Target: 5-carboxymethyl-2-hydroxymuconate Delta-isomerase from Pseudoalteromonas (possibly one domain of it): MPHFILEHSANLPIETEALVSQVQQFACACGLFDPTSVKTRAVAFEHFQLGDGKQGFIHLQIHMMAGRTLEQKQMLTEGALKLLLAKVGEHFALSVHCYDLLSDIYRKN
Starting design, an antibody Fv with heavy chain HC and light chain LC, each numbered sequentially: VH: QVQLVESGAEVKKPGSSVKVSCKASGGTFSRINFSWVRQAPGRGLEWMGRFLNLEDIANYAQNFPGRVTITADKSTSTVYMELRSLTSDDTAVYYCARWDLVEGLDVWGQGTMVTVSS VL: AIRMTQSPSTLSASVGDRVTITCRASQTVDEWLAWYQQKPGKAPKLLIYDASKLESGVPSRFSGSGSGTEFTLTISSLQPDDFATYYCQQLYDFRQYTFGQGTRLEIK

Here is the predicted structure of the unmutated complex.
């Protein structure tokens, strides 16, 4: 059910496919989701500018069904940030945010 | 800063059960996830299971089918591991550890010796 | 379950030596691998996480490398405090976070 969407600069020091795989593994192991429902993908930005002078960026969006507590969401985003930091280091601007989906307006096959 | 203190040594008979406690301090208990690891005398480390405290979910190692239960008591900041149907092969030191998905087992208790003998 | 096999089982070395310990996984574990040090009568201590990241407070003479199925722990210049048993652990499959069997590092 959850969608993990990596938006990132095209200059990552890790293969994008490997990063996607590791985010998928994190999502499957965190205990919040059915592993069979996790969908992870990435899109690279060729052109970008950062106000803080960082080498590049990763922004992770997590879209998931409503119902988790604020504390669960905080641990999810903090854990994901820790993973990204381990993979690319402190010279990249890293951010993670999760978003609640409303079941009444969500459809899938 | 998180510290883990385990219960004292135990001597048990075959066929009984043991419940080891692990008291956590120095952090927010509900945000600490745990693993249990054992080590038979002169042997290597053996992973027993993990506990996700906020989710109240456990996963147990396949080589302990139906024998291990991991629980927590938030009011006392204590996690427990119960091992049932003991045999002499279960004689070991039992460790609790803080488990982090990225960093692994980064804080360890001092270990609890459990001796199973007739 | 993913098998983790360490080599050698025992290693003899002298202070100042460069030593390498290998950990092999029966299937890929990507970079989800940790290394631990254990001294007699003590709990294990985390050294390396995510295959190559040094845990805070661990001396820089320790390093880890590898991905997939082959991993190494290297101590660049052995110190007296480094004689211990070393374990790898895969953190890829949350259903069974398997340890290697250990490598005992002894003074020559």
């Amino acid at each position: 059910m959850p969608h993990f969407i990596l938006e990132h600069s095209a200059n990552l020091p890790i293969e994008t496919e490997a990063l996607v795989s590791q985010v998928q593994q994190f999502a499957c192991a965190c205990g919040l989701f059915d592993p069979t429902s996790v969908k992870t993908r990435a899109v690279a930005f060729e052109h970008f500018q950062l106000g803080d002078g960082k080498q590049g960026f990763i922004h992770l969006q997590i879209h998931m069904m409503a119902g988790r507590t604020l504390e669960q969401k905080q641990m999810l985003t903090e854990g994901a940030l820790k993973l990204l930091l381990a993979k690319v280091g402190e010279h990249f601007a890293l951010s993670v945010h999760c978003y609640d989906l409303l079941s009444d307006i969500y459809r899938k096959n | 800063q998180v510290q883990l203190v385990e219960s004292g040594a135990e001597v048990k008979k075959p066929g009984s059960s043991v419940k080891v406690s692990c008291k956590a301090s120095g952090g927010t208990f509900s945000r600490i996830n745990f693993s249990w690891v054992r080590q038979a005398p002169g042997r290597g480390l053996e992973w027993m299971g993990r506990f996700l405290n906020l989710e109240d979910i456990a996963n147990y190692a396949q080589n302990f089918p139906g024998r291990v239960t991991i629980t927590a008591d938030k009011s006392t900041s204590t996690v427990y591991m119960e091992l049932r149907s003991l045999t002499s092969d279960d004689t070991a030191v039992y460790y609790c550890a803080r488990w982090d998905l990225v960093e692994g087992l980064d804080v360890w208790g001092q270990g609890t010796m459990v001796t199973v003998s007739s | 379950a993913i098998r983790m096999t360490q080599s050698p089982s025992t290693l003899s070395a002298s202070v100042g030596d460069r030593v390498t310990i290998t950990c092999r996984a029966s299937q890929t574990v990507d970079e989800w691998l940790a290394w631990y040090q254990q001294k007699p009568g003590k709990a294990p201590k985390l050294l390396i996480y995510d295959a190559s990241k040094l845990e805070s407070g661990v001396p820089s003479r320790f390093s880890g490398s590898g991905s997939g199925t082959e991993f190494t722990l290297t101590i660049s210049s052995l110190q007296p405090d480094d004689f211990a048993t070393y374990y790898c652990q895969q953190l890829y499959d949350f259903r069974q976070y398997t340890f290697g069997q250990g490598t005992r590092l002894e003074i020559k």

Both the structures and the binding changes below come from a structure prediction model's own assessment of each interface; nothing here is a lab measurement.

The first mutant takes the starting design as the running best and carries four swaps: HC L101->R, HC V102->L, LC D30->A and LC Y97->D. In CDR-H3, L101 sits against the target's F26, A29 and C30, and V102 against its K82 and L83. In the light chain, D30 (CDR-L1) hydrogen-bonds to target S21, while Y97 (CDR-L3) only grazes A29. Predicted affinity falls by a large margin, so the starting design stays. The model can't settle on a placement for any of the four new side chains, so there are no new contacts to read. A likely contributor is the charged arginine landing where a leucine had greasy neighbors, but four swaps at once can't be separated.

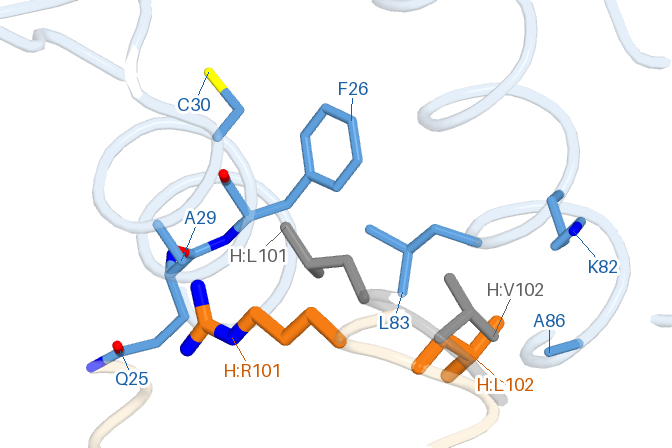
HC L101->R and V102->L laid onto the earlier design's pose, with the old side chains gray, the new ones orange and target residues including F26, A29, C30, K82 and L83 blue. Each close-up shows one of several predicted models, with close polar atoms joined by dashes; the description keeps to bonds found in a majority of the models.

Next, LC K53->M plus LC R95->T, again on the starting design. K53, in CDR-L2, lies along target A86 and hydrogen-bonds to its backbone. R95, in CDR-L3, has just a light touch on target P35. This one is a predicted gain, and both swaps carry forward. M53 still covers A86 but gives up the hydrogen bond, and T95 has no steady contact with the target. Elsewhere, HC E103 now forms a salt bridge with target K82. That new charge pairing may be what helps, though the contacts don't show which swap brings it about.

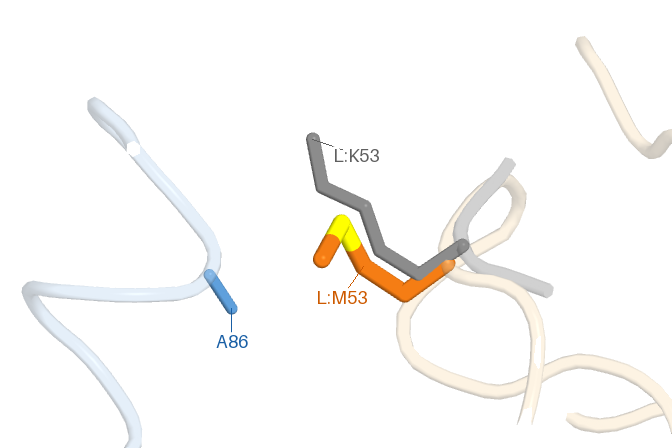
LC K53->M beside target A86.

The next mutant pairs HC R31->Q with HC L54->I. In the running best, R31 (CDR-H1) hydrogen-bonds to target Q74, lies against M75 and makes a salt bridge with E78. L54 (CDR-H2) covers target E71, Q72 and M75. Predicted affinity decreases sharply, and neither swap is kept. Q31 now rests only against E71, I54 keeps Q72 and M75 but not E71, and the neighboring HC E55 loses its hydrogen bond to Q72. Glutamine has no charge to offer the acidic E71 and E78, which probably hurts, but the isoleucine's share is unknown.

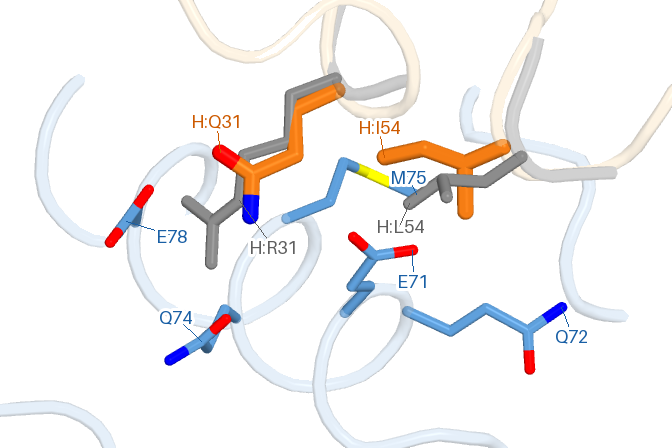
HC R31->Q and L54->I, with target E71, Q72, Q74, M75 and E78.

Now a single swap, HC L101->S. The leucine is in contact with the target's F26, A29 and C30. The result is a plain predicted loss, and the running best keeps its leucine. S101 reaches only F26. HC D100 picks up some extra contact with target K82, while LC M53 comes away from A86. With just one swap in play, the reading is simpler: serine is small and polar, so it probably can't fill the greasy space that leucine did.

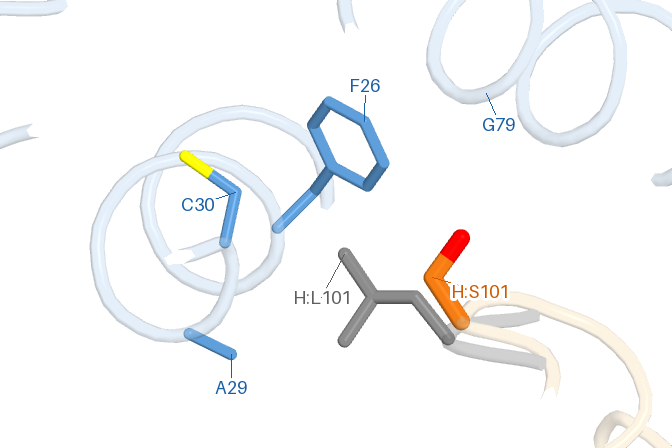
HC L101->S, with target F26, A29, C30 and G79.

Over to CDR-L1 for LC E31->T. In the running best, E31 forms a salt bridge with target K87. Predicted affinity stays about where it was, so the swap isn't carried forward. T31 hydrogen-bonds to both Q22 and K87 of the target, and its neighbor LC D30 gains a hydrogen bond to Q22. The new polar contacts seem to make up for the lost charge pair.

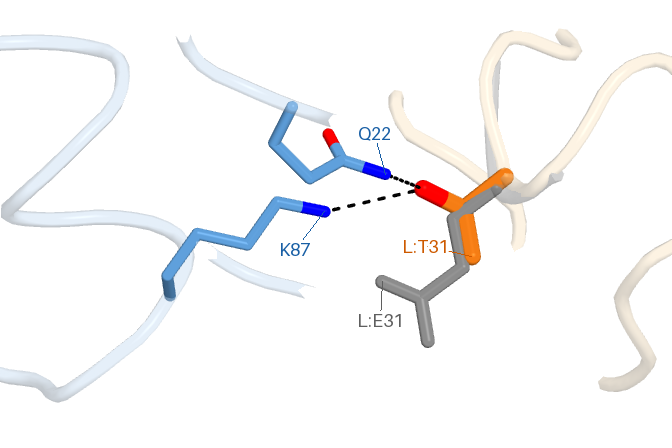
LC E31->T, with target Q22 and K87.

The same threonine returns in a mutant with four swaps: HC I57->K, HC A58->T, LC D30->E and LC E31->T. In CDR-H2, I57 lightly touches target G31 and A58 has no steady contact. In CDR-L1, D30 brushes S21 and E31 holds its salt bridge with K87. Predicted affinity rises, and all four become part of the running best. K57 now hydrogen-bonds to the backbone of target G31, E30 hydrogen-bonds to S21 and Q22, and T31 to Q22 and K87. T58 still touches nothing steadily. Since E31->T made no difference alone, the gain probably leans on the longer polar side chains at HC 57 and LC 30, though neither is tested by itself.

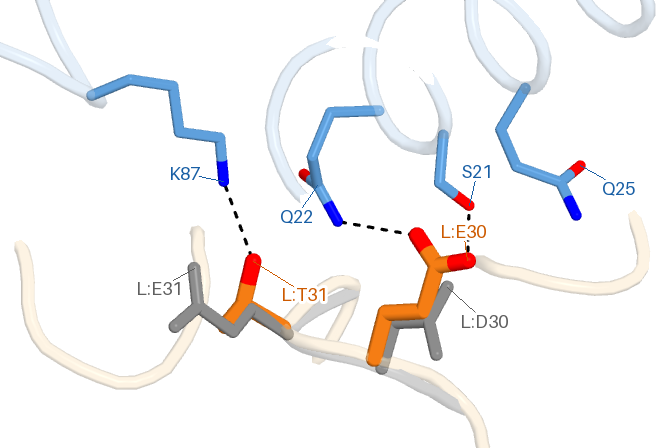
LC D30->E and E31->T, with target S21, Q22, Q25 and K87.

Next is LC F94->Y in CDR-L3, where the phenylalanine lies against target C28 and A29. There is no real change in predicted affinity, and F94 stays. Y94 covers the same two residues. The aromatic ring is what the two side chains share, and the added hydroxyl finds no new partner.

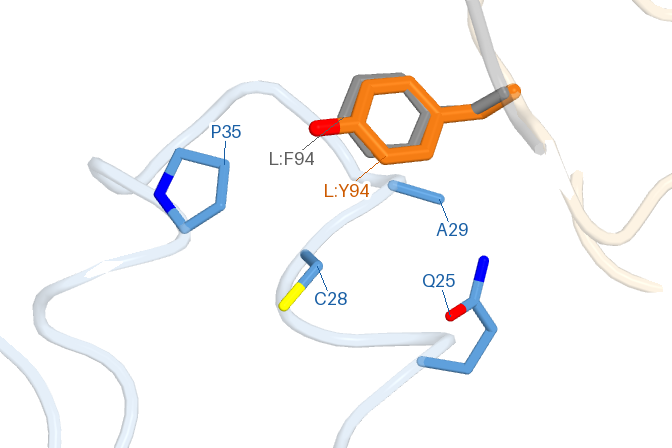
LC F94->Y, with target Q25, C28, A29 and P35.

HC W99->L is a swap in CDR-H3 at a residue with no steady target contact. Predicted affinity increases, and L99 joins the running best. L99 doesn't touch the target steadily either; the changes are around it. HC E55 and K57 now lie against target G31, and HC V102 reaches F26, while HC L101 lets go of A29 but keeps F26 and C30. The contacts don't fully explain the gain. Perhaps a smaller side chain here lets the neighboring residues settle closer to the target.

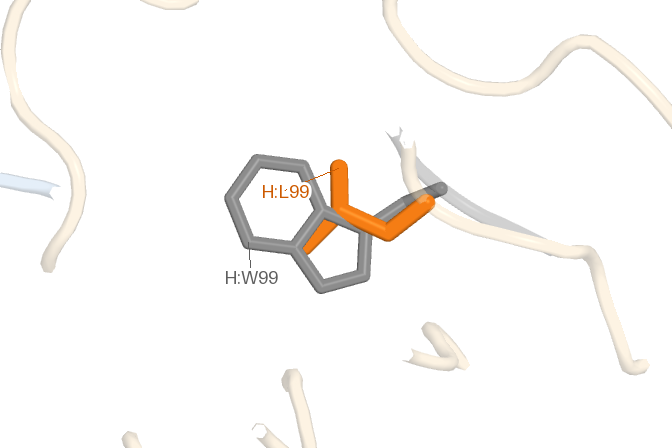
HC W99->L, where no target residue is close enough to be drawn.

Another mutant with four swaps: HC R31->K, HC E55->D, LC Y49->N and LC Y92->R. R31 has its contacts with target Q74, M75 and E78. E55 hydrogen-bonds to Q72 and lies against G31 and L32. Y49, a framework residue, just reaches A86, and Y92 (CDR-L3) covers Q25. The outcome is a large predicted loss, and none of the four is kept. K31 has only faint contact with E71 and Q74, D55 keeps the Q72 hydrogen bond but not G31 or L32, and N49 touches nothing steadily. R92 actually adds hydrogen bonds to Q25. HC S30 gains one to E71, but LC W32 leaves F26 and LC M53 leaves A86. The shorter, more polar replacements may give up too much contact, but the mutant can't say which swap matters most.

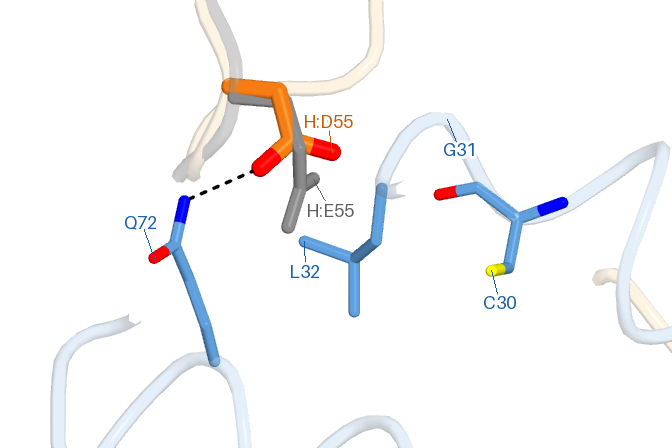
HC E55->D, with target C30, G31, L32 and Q72.

HC R31->K now appears by itself, replacing the arginine that bonds to Q74, contacts M75 and pairs with E78. Predicted affinity is essentially unchanged, and R31 stays. K31 sits against target E71 and M75 and keeps the hydrogen bond to Q74, though the salt bridge with E78 is no longer seen. Keeping a positive charge near those acidic residues is probably enough.

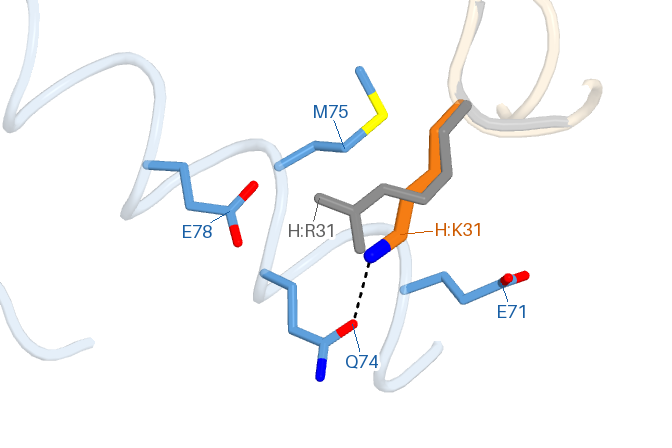
HC R31->K, with target E71, Q74, M75 and E78.

LC Y49->F removes a hydroxyl from the framework tyrosine that just reaches target A86. Predicted affinity holds level, and the tyrosine stays. F49 makes the same slight contact, so the hydroxyl doesn't seem to be doing much.

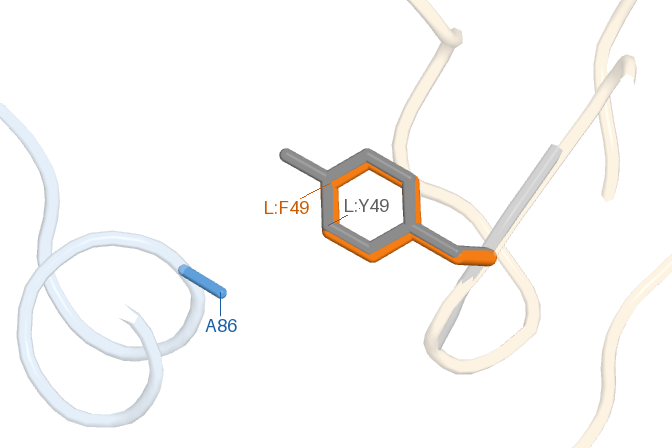
LC Y49->F beside target A86.

At the same position, LC Y49->W puts in a larger aromatic in place of that light touch on A86. Again the prediction barely moves, and the running best is unchanged. W49 does lie more fully against A86, but HC L101 loses its contact with F26. The two changes may roughly cancel.

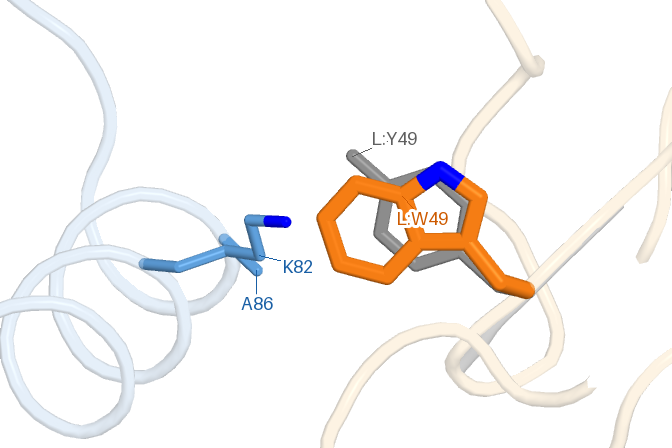
LC Y49->W, with target K82 and A86.

Next, HC L54->R plus HC L101->D. L54 covers target E71, Q72 and M75; L101 sits against F26 and C30. Predicted affinity drops heavily, and both leucines stay. The model finds no dependable position for either new side chain. A charged aspartate is a poor match for the greasy surroundings of F26, which is the likelier problem, but the arginine's part can't be ruled out.

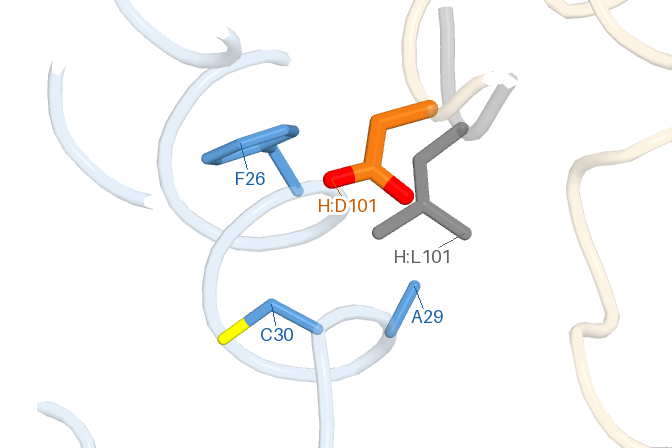
HC L101->D laid onto the earlier design's pose, with target F26, A29 and C30.

HC R50->K plus HC V102->T comes next. R50 (CDR-H2) hydrogen-bonds to the backbone of target A29, and V102 lies against F26, K82 and L83. The mutant shows a clear predicted loss and is dropped. K50 hardly reaches A29, T102 keeps only K82, and HC E55 loses its hydrogen bond to Q72. Threonine is close to valine in size but more polar, which may suit F26 and L83 less well; the lysine could be just as much to blame.

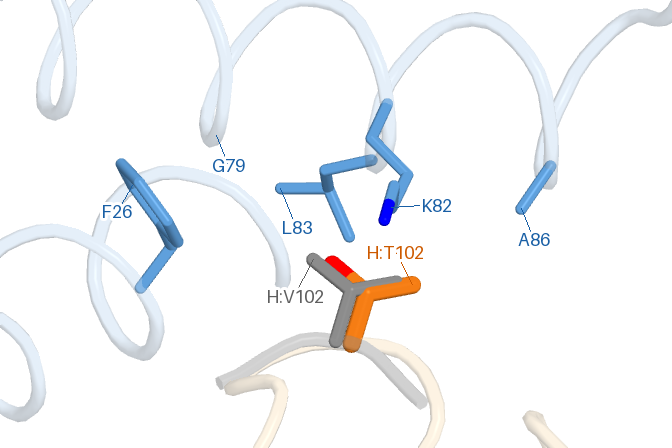
HC V102->T, with target F26, G79, K82, L83 and A86.

LC Y92->D trades the tyrosine resting on target Q25 for a small acid. Predicted affinity comes out about even, so Y92 remains. D92 now hydrogen-bonds to Q25 through its own backbone, as does the neighboring LC L91. LC W32 gains a hydrogen bond to Q22 but leaves F26. The new polar contacts probably offset the lost aromatic one.

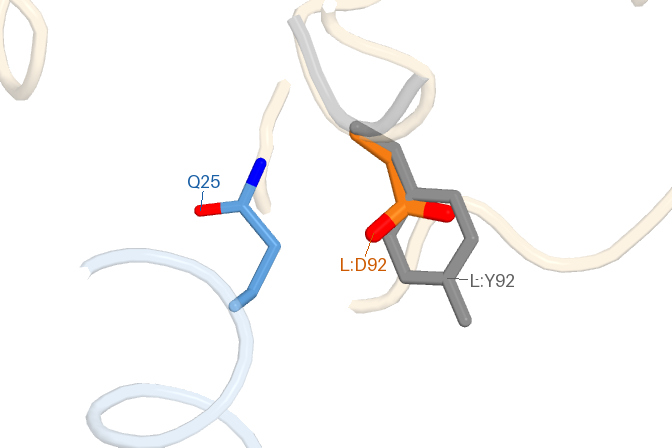
LC Y92->D beside target Q25.

Then LC T31->S plus LC M53->K. T31 hydrogen-bonds to target Q22 and K87, and M53 covers A86. Neither a gain nor a loss is predicted, and both residues stay as they are. S31 keeps both hydrogen bonds, and K53 still covers A86 while regaining the bond to its backbone. Serine offers the same kind of polar group as threonine, which fits the flat result.

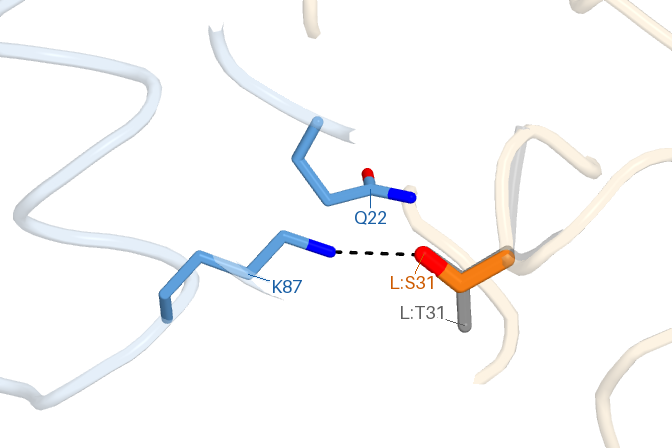
LC T31->S, with target Q22 and K87.

That leaves the W99->L mutant as the overall best, with a large predicted gain over the starting design. It carries HC I57->K, A58->T and W99->L, plus LC D30->E, E31->T, K53->M and R95->T.

Best design: VH: QVQLVESGAEVKKPGSSVKVSCKASGGTFSRINFSWVRQAPGRGLEWMGRFLNLEDKTNYAQNFPGRVTITADKSTSTVYMELRSLTSDDTAVYYCARLDLVEGLDVWGQGTMVTVSS VL: AIRMTQSPSTLSASVGDRVTITCRASQTVETWLAWYQQKPGKAPKLLIYDASMLESGVPSRFSGSGSGTEFTLTISSLQPDDFATYYCQQLYDFTQYTFGQGTRLEIK

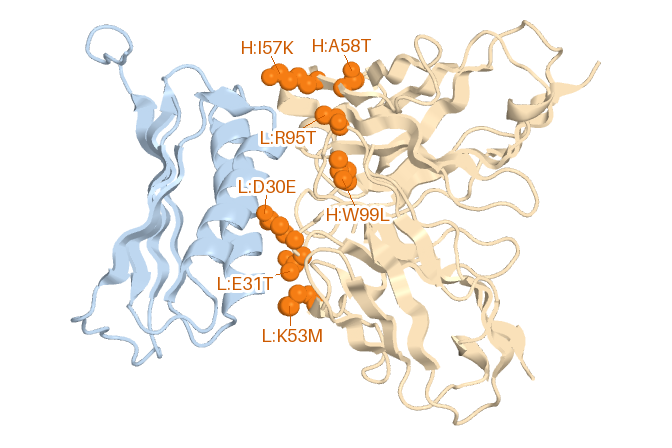
The whole final complex, with the target pale blue, the binder pale orange and the side chains that differ from the start shown as orange spheres.

So what do the predictions favor against this target? At the center, a greasy side chain at HC 101 facing target F26 and C30. Serine alone costs predicted affinity there, and the mutants with arginine or aspartate fare much worse, though always with other swaps alongside. HC V102 and R50 look worth keeping, but they were only changed in company.

Toward target E71, Q74 and E78, HC 31 wants a positive charge: arginine and lysine do equally well, while the mutant with glutamine loses heavily. HC L54 belongs to the same area, and both mutants that change it do badly, never with that swap alone. HC E55 is best left alone too, with the same caution.

Near target G31, S21 and Q22, longer polar side chains at HC 57 (lysine) and LC 30 (glutamate) come with a predicted gain, as part of a group. Acids at HC 100 and 103 suit target K82, judging by their contacts.

The light chain is more forgiving. LC 31 accepts glutamate or threonine, and apparently serine; LC 53 seems to take methionine or lysine; LC 94 takes phenylalanine or tyrosine; LC 92 takes tyrosine or aspartate. LC 49 is fine with any of the three large aromatics, while asparagine appears only in a mutant that fails badly.

Above all, avoid putting charge or small polar groups against the greasy patch around F26, and avoid stripping the positive charge that faces E71 and E78. And don't ignore residues that touch nothing: HC W99->L comes with a predicted gain without steady target contact of its own.